Scientist: The target is a PRC-barrel domain-containing protein from Clostridia.

Target sequence: MFKGRQIKGLRVITFGDGKEIGRVEDLLINTETGMLQGFVIENRSILKNAKYVQLGHVVSVGRDAVMITSIEDVQDDHDNSVCKLSWQNRLEKNVFSKEGTDIGTVQDIFFELPEGRILGIEMSGGIWADLNQGRKMVPWHQILSGKGENLLVDTWEEDIWL

Starting minibinder: HKLKNLGIEADTDAAAVRKALEWLGKHTKAIIVVLGEEPNYIALKAGNITLELIYDPESGKWKVYEVIN

The predicted pose of the binder on its target:
Amino acid sequence: MFKGRQIKGLRVITFGDGKEIGRVEDLLINTETGMLQGFVIENRSILKNAKYVQLGHVVSVGRDAVMITSIEDVQDDHDNSVCKLSWQNRLEKNVFSKEGTDIGTVQDIFFELPEGRILGIEMSGGIWADLNQGRKMVPWHQILSGKGENLLVDTWEEDIWL
Amino acid sequence: HKLKNLGIEADTDAAAVRKALEWLGKHTKAIIVVLGEEPNYIALKAGNITLELIYDPESGKWKVYEVIN
Repeated sequence: MFKGRQIKGLRVITFGDGKEIGRVEDLLINTETGMLQGFVIENRSILKNAKYVQLGHVVSVGRDAVMITSIEDVQDDHDNSVCKLSWQNRLEKNVFSKEGTDIGTVQDIFFELPEGRILGIEMSGGIWADLNQGRKMVPWHQILSGKGENLLVDTWEEDIWL
Repeated sequence: HKLKNLGIEADTDAAAVRKALEWLGKHTKAIIVVLGEEPNYIALKAGNITLELIYDPESGKWKVYEVIN
């Protein structure tokens, strides 16, 4: 099980020649499909186009590095896809239940590799403010559409104990 | 404590978590707490339900158990 904070800042290295091309700056998350689509690579260019790699071109994700197939698989973002899919833009956003309860704020994301399926989001604050044990996860299947700036979840205020 | 085998298996920890979350979604709407995470062990709590996901080196599988008293 992988977390967004484990991947951010990892070196991006080409598999064939071992060349370091940058660090992971951000994750590309499609909230409508529940899929990780790729990684944004740190770009110091003044041209303003973001650079990214699609998940299909990732050979492996290790503790210290992301291995990609080739430098040629690094793409320029001509269509502002990075802005629409940016995980960084969702951090610290509020999450509410459909009943209007403040569930908390987005802290991180849990996902599987190599498939890129999102497992859930890590939460803090809100209903979690008094909990000191473990990491709080909302399973992705409980998220009712992320169309707006705030996420909604199908949260039952009463636990089912039977 | 005692463990009930749910008959759920996976090749990876992430796949075991995914299957455990699917099972939990059928039994509760409570929000999930990750209580523990070790290389061969994951504990999930949802309200009163606690699951333990354990890697079995003999089978090479992750197995999902419910904690019972």

All structures and binding outcomes here are computed, and only experiments could confirm them.

The first trial is R18K, in the binder's first helix. With no reliable starting pose, Arg18 has no assignable contacts. Is this predicted to be an improvement?

Colleague: No, a step backward. Lysine keeps the positive charge, but there is still no dependable pose to explain the difference.

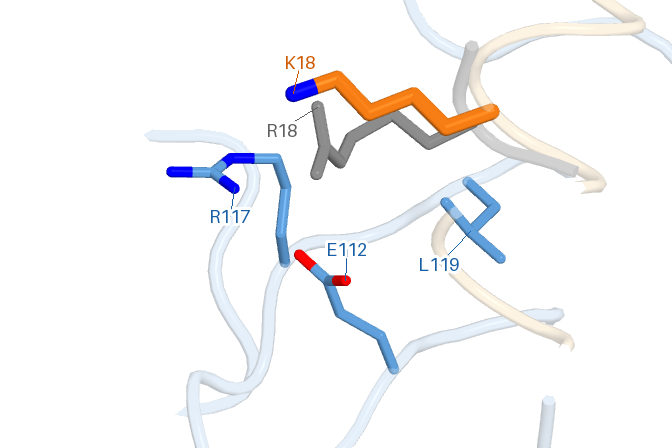
R18K near target Glu112, Arg117 and Leu119, with the old side chain gray, the new one orange and target residues blue. Only one of the repeated predictions is pictured each time, with dashes for its possible hydrogen bonds; some don't hold up in repeat predictions, and the text doesn't count them.

Scientist: Assume L21D/V34R/L35Y is introduced, replacing one helix residue and two in the third strand, all without known partners. Is binding predicted to drop?

Colleague: Yes, and the pose stays uncertain. Trading hydrophobic side chains for charges may hurt, but no single substitution can be blamed.

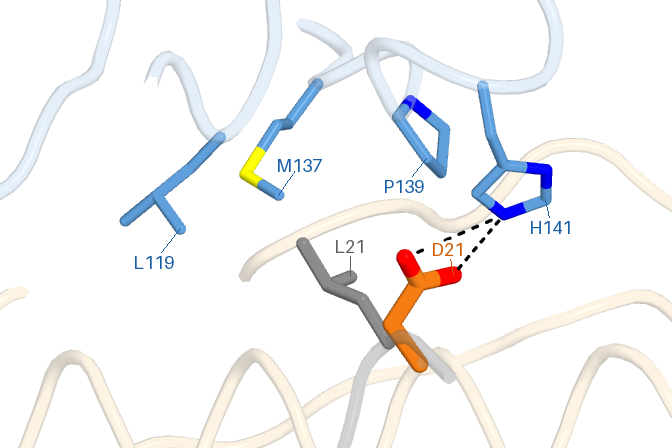
L21D near target Leu119, Met137, Pro139 and His141.

Scientist: Does G25L, at a helix glycine with no established contacts, reduce predicted binding?

Colleague: Yes, it does. Leucine adds considerable bulk, but without a trustworthy pose the cause is unclear.

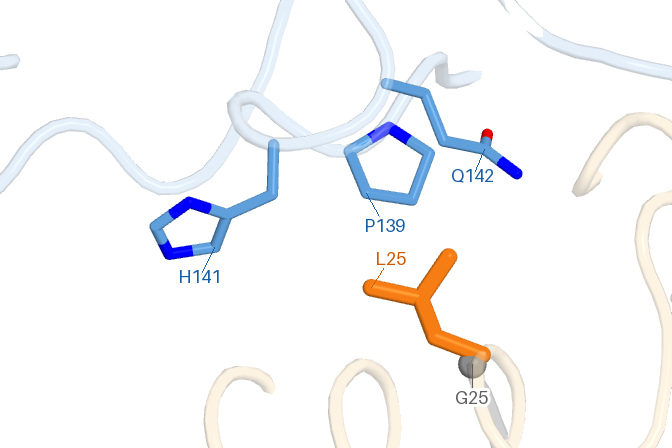
G25L near target Pro139, His141 and Gln142.

Scientist: Is A14E/A30G/V33E harmful or helpful? These helix, loop and strand positions have no defined partners either.

Colleague: Harmful, the predictions say. The added negative charges and more flexible loop yield no convincing placement.

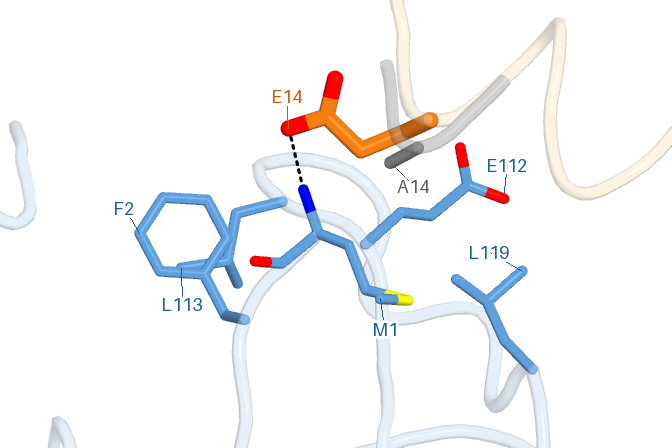
A14E near target Met1, Glu112 and Leu119.

Scientist: If V17A/I31V/V34Y were the only difference from the still unplaced start, would predicted binding remain the same?

Colleague: No, it would decrease. Two side chains shrink and one grows, with no reliable contacts to show which matters.

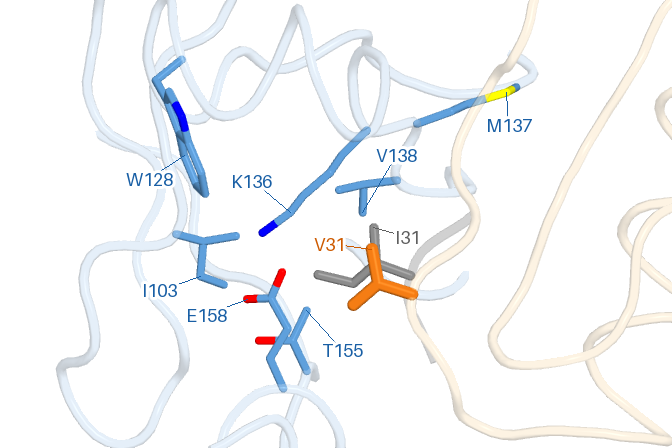
I31V near target Trp128, Met137 and Thr155.

Scientist: Is L35F expected to increase affinity? Leu35, in the third strand, has no established contacts.

Colleague: Yes, a large increase is expected, and a credible pose emerges. Phe35 rests against target Phe110, Arg135 and Met137, and forms a backbone hydrogen bond with Arg135. Its flat ring probably covers this surface better than leucine, anchoring the strand. This becomes the best design so far.

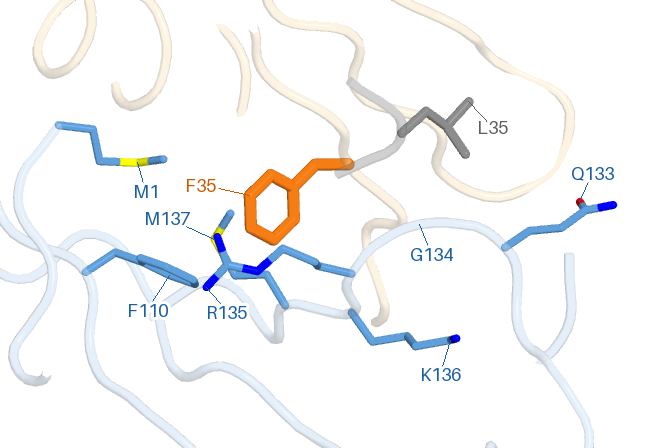
L35F near target Phe110, Arg135 and Met137.

Scientist: Helix residue Ala15 just grazes target Glu112. Is A15L predicted to improve on that design?

Colleague: No, it is a big step backward, and the pose becomes unreliable. Perhaps there is too little room for leucine beside that glutamate.

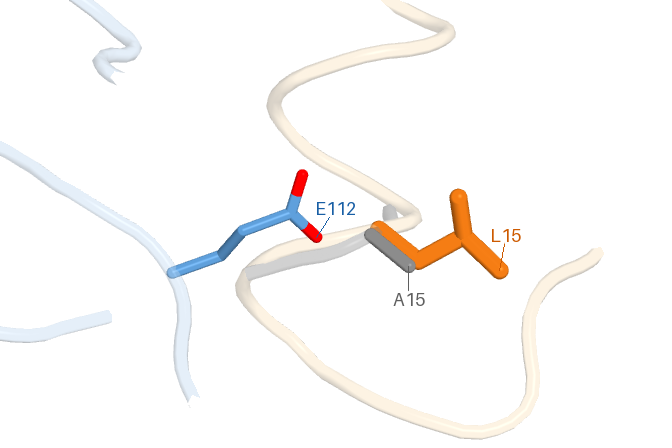
A15L near target Glu112.

Scientist: Assume F35Y is introduced, adding a hydroxyl to the ring lying against target Phe110, Arg135 and Met137. Is binding predicted to drop?

Colleague: Yes, sharply. Tyr35 only brushes target Gly134, and the backbone hydrogen bond is gone. Binder Ile31 also shifts from target Gln142 and Val153 to Trp128. The hydroxyl may be hard to bury, displacing the strand and its preceding loop.

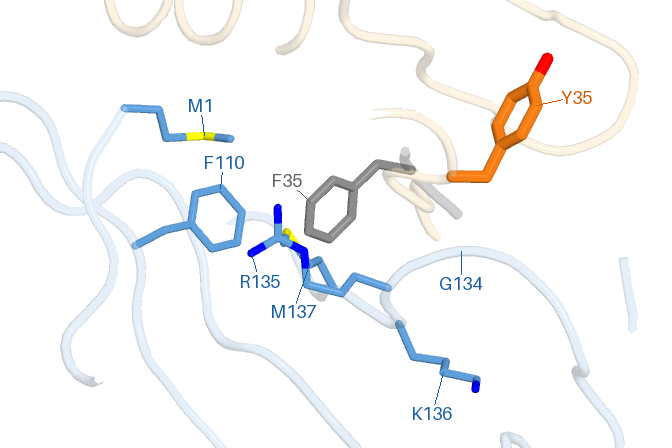
F35Y near target Phe110, Gly134, Arg135 and Met137.

Scientist: Binder Arg18 forms a salt bridge with target Glu112 and touches Arg117 and Leu119. In the loop, Ala30 skims target Gln142 and Asp159, while Ile31 contacts Gln142, Val153, Thr155 and Ile160. Does R18Y/A30K/I31S reduce predicted binding?

Colleague: Yes, greatly, leaving no dependable pose. Losing the salt bridge or the loop's hydrophobic packing could each contribute.

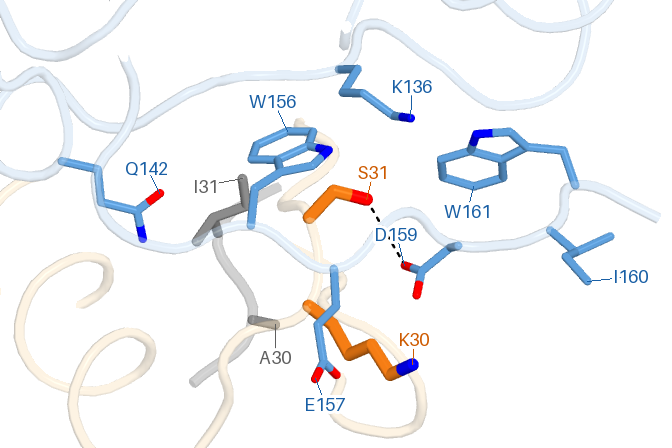
I31S and A30K near target Gln142, Asp159 and Ile160.

Scientist: Is F35I harmful or helpful? It replaces the ring that contacts target Phe110, Arg135 and Met137.

Colleague: Very harmful, by prediction. Like leucine, isoleucine gives no settled pose, suggesting that hydrophobicity alone cannot replace the ring's shape.

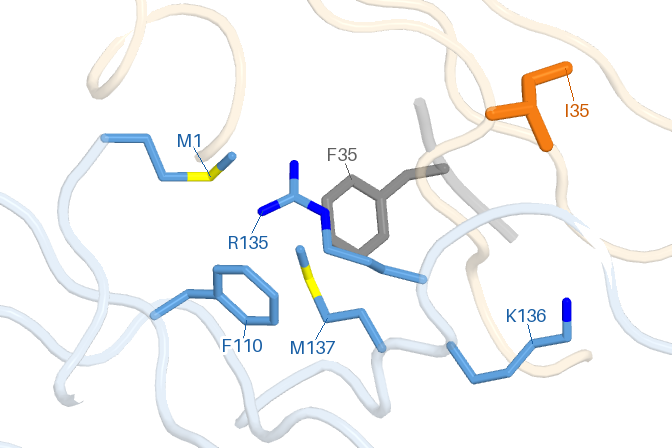
F35I near target Phe110, Arg135 and Met137.

Scientist: Helix residue Asp13 touches target Met1 and hydrogen-bonds to its backbone. Binder Ile31 lies against the target's Gln142 patch, and loop residue Gly47 grazes target Leu162. With D13Y/I31T/G47Y, would predicted binding remain the same?

Colleague: No, it would fall steeply, with no reliable pose. A lost hydrogen bond, a more polar loop or crowding at position 47 might be responsible.

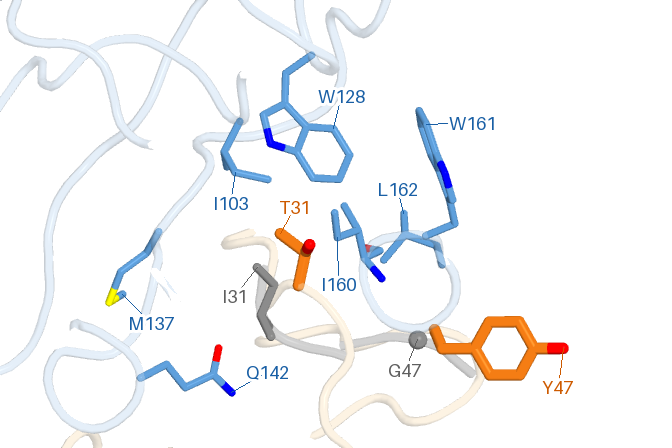
I31T and G47Y, laid onto the earlier design's pose, near target Gln142, Ile160 and Leu162.

Scientist: Strand residue Val34 sits against target Gly134. Is V34A expected to increase affinity?

Colleague: Yes, an increase is expected. Ala34 only lightly touches target Gln133, Arg135 and Lys136, but binder Phe35 gains contact with Lys136. The smaller side chain may let the strand settle closer. V34A joins L35F in the best design so far.

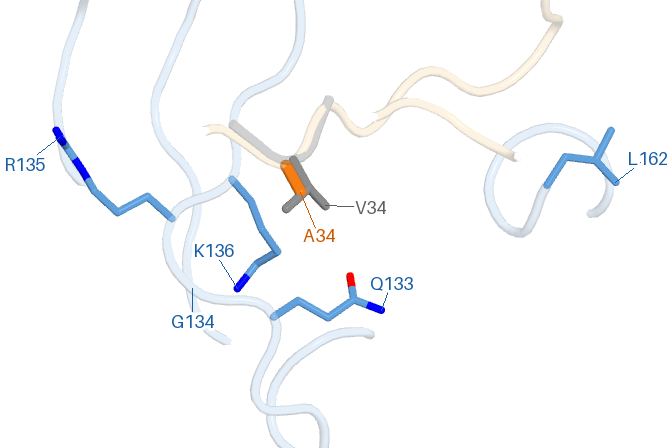
V34A near target Gln133, Gly134, Arg135 and Lys136.

Scientist: Loop residue Asn48 makes marginal contact with target Leu162. Is N48D a predicted improvement?

Colleague: No, roughly equal, so it is not kept. Asp48 has no persistent target contact, and binder Arg18 stops packing against target Arg117. Position 48 seems peripheral.

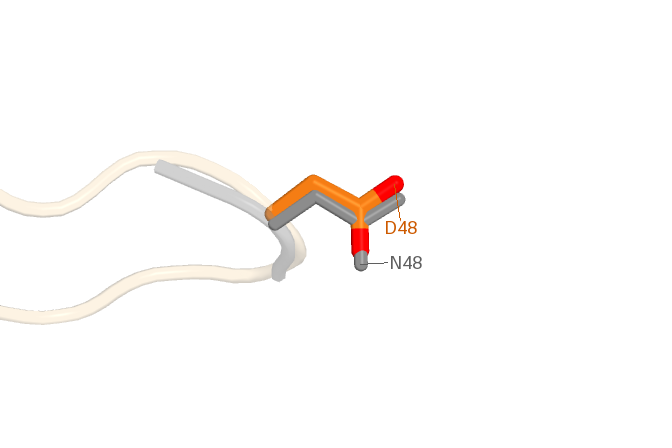
N48D, with no target residue close enough to be drawn.

Scientist: Assume A30R is introduced, where the loop alanine skims target Asp159 and Leu162. Is binding predicted to drop?

Colleague: Yes. Arg30 comes near target Gln142, Glu157, Asp159 and Leu162 but forms no salt bridge. The long side chain may pay a cost in flexibility with little in return.

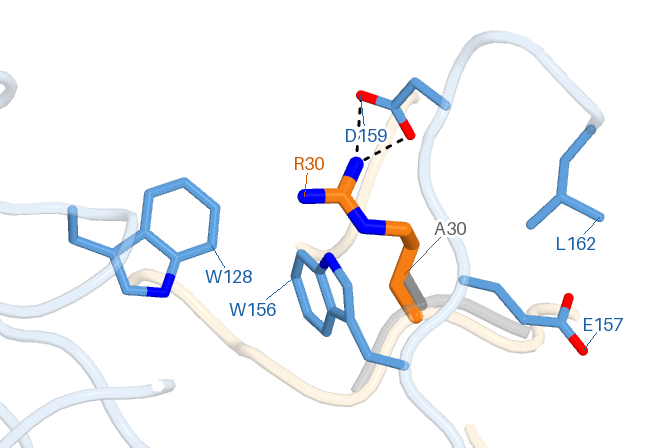
A30R near target Glu157, Asp159 and Leu162.

Scientist: Binder Arg18 pairs with target Glu112, and loop residue Lys29 touches target Asp159 and Leu162. Binder Val33 contacts target Pro139 and shares a backbone hydrogen bond with Met137. Does R18I/K29S/V33T reduce predicted binding?

Colleague: Yes, severely, and the pose becomes uncertain. Two positive charges near target acids disappear and a nonpolar contact turns more polar, but their effects cannot be separated.

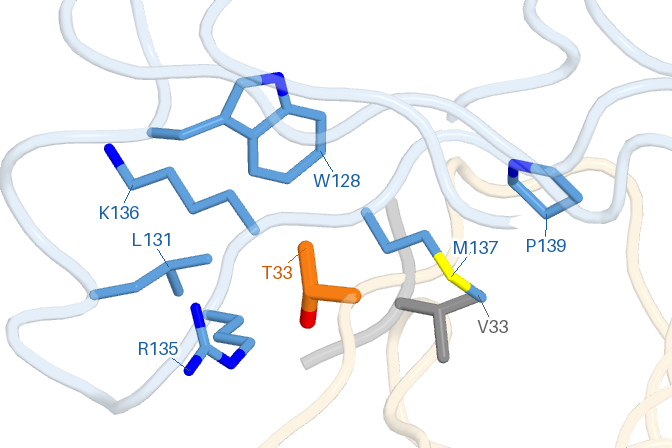
V33T near target Met137 and Pro139.

Scientist: Is G25A/I31A/P39E harmful or helpful? Binder Gly25 hardly reaches target His141, Ile31 contacts target Gln142, Val153, Thr155 and Ile160, and loop residue Pro39 has no steady partner.

Colleague: Helpful, according to the predictions, so all three carry forward. Ala25 packs against target His141. Ala31 keeps target Gln142 and Thr155 and gains a backbone hydrogen bond with Asp159. Glu39 makes no lasting contact, and binder Leu21 loses target Met137. Alanine may steady the helix at 25 and let the loop approach at 31, though neither is tested alone.

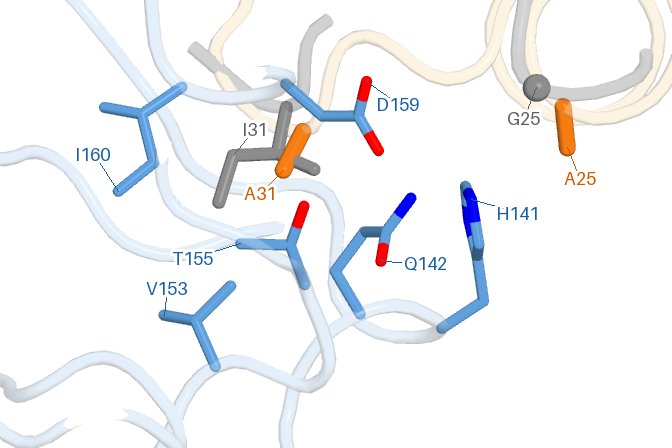
I31A and G25A near target His141, Gln142, Thr155 and Asp159.

Scientist: Binder Ala15 grazes target Glu112, and Leu21 rests on target Leu119 and Pro139. Loop residue Ile32 contacts target Trp128, Lys136, Ile160 and Leu162. With A15R/L21K/I32F, would predicted binding remain the same?

Colleague: No, it would plunge, with no credible pose. Lysine may bring charge into a hydrophobic patch, and the larger residues at 15 and 32 may crowd their neighbors.

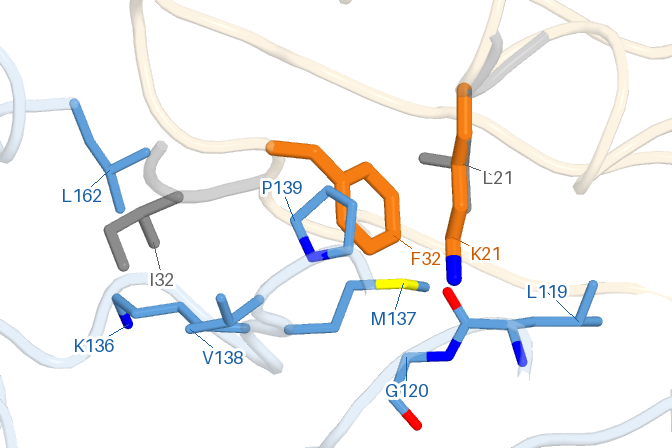
I32F and L21K, laid onto the earlier design's pose, near target Leu119, Pro139 and Leu162.

Scientist: Binder Phe35 now contacts target Phe110, Arg135, Lys136 and Met137. Is F35W expected to increase affinity?

Colleague: No, a decrease is expected. Trp35 keeps those contacts and the backbone hydrogen bond, and also reaches target Met1 and Lys3. The contacts don't explain the decline; perhaps the larger ring fits less comfortably.

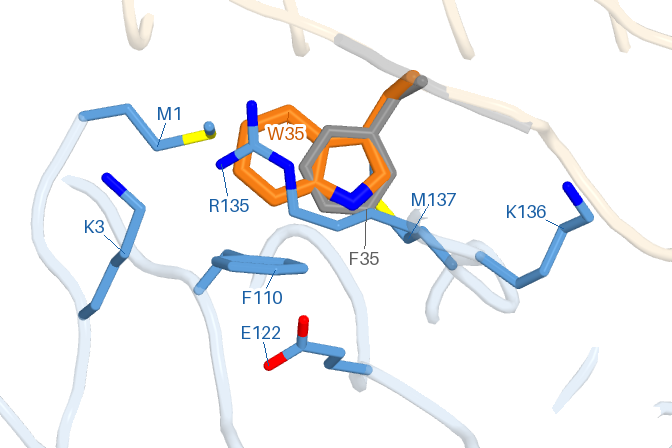
F35W near target Met1, Lys3, Phe110 and Met137.

Scientist: Which design is best overall?

Colleague: The one carrying G25A/I31A/V34A/L35F/P39E. It has a well-defined modelled interface and is predicted to bind far better than the start.

Its sequence: HKLKNLGIEADTDAAAVRKALEWLAKHTKAAIVAFGEEENYIALKAGNITLELIYDPESGKWKVYEVIN

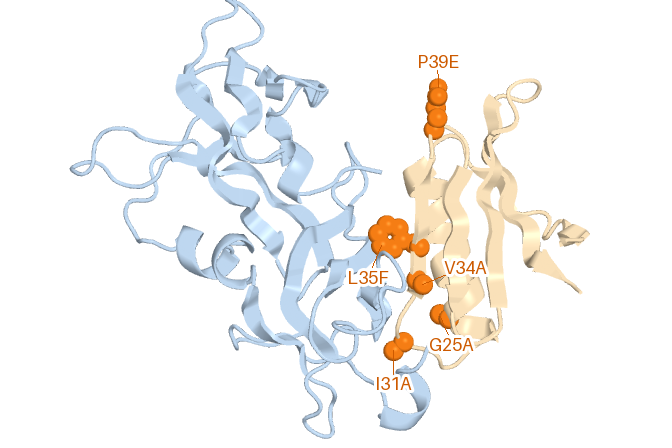
The final complex, with the target pale blue, the binder pale orange and side chains that differ from the start as orange spheres.

Scientist: What does this target want from a binder?

Colleague: The predictions favor a strand whose positions 33 and 35 make backbone hydrogen bonds with target Met137 and Arg135. Phenylalanine at 35, against target Phe110, is the clearest preference, with alanine beside it at 34. Binder Glu37 adds salt bridges to target Lys3 and Arg135.

Along the helix, the favored design places Asp13 at target Met1, Arg18 against target Glu112, and nonpolar residues at 14, 17 and 21 across target Met1, Leu119 and Pro139. In the loop, hydrophobic Ile32 meets target Trp128, Ile160 and Leu162. Alanine appears to suit 25 and 31, although that evidence comes from a combined change.

The predictions argue against leucine, isoleucine, tyrosine or tryptophan at 35, leucine at 15 and arginine at 30. Less certainly, since these changes come in groups, they also discourage removing Arg18 or putting charge at 21.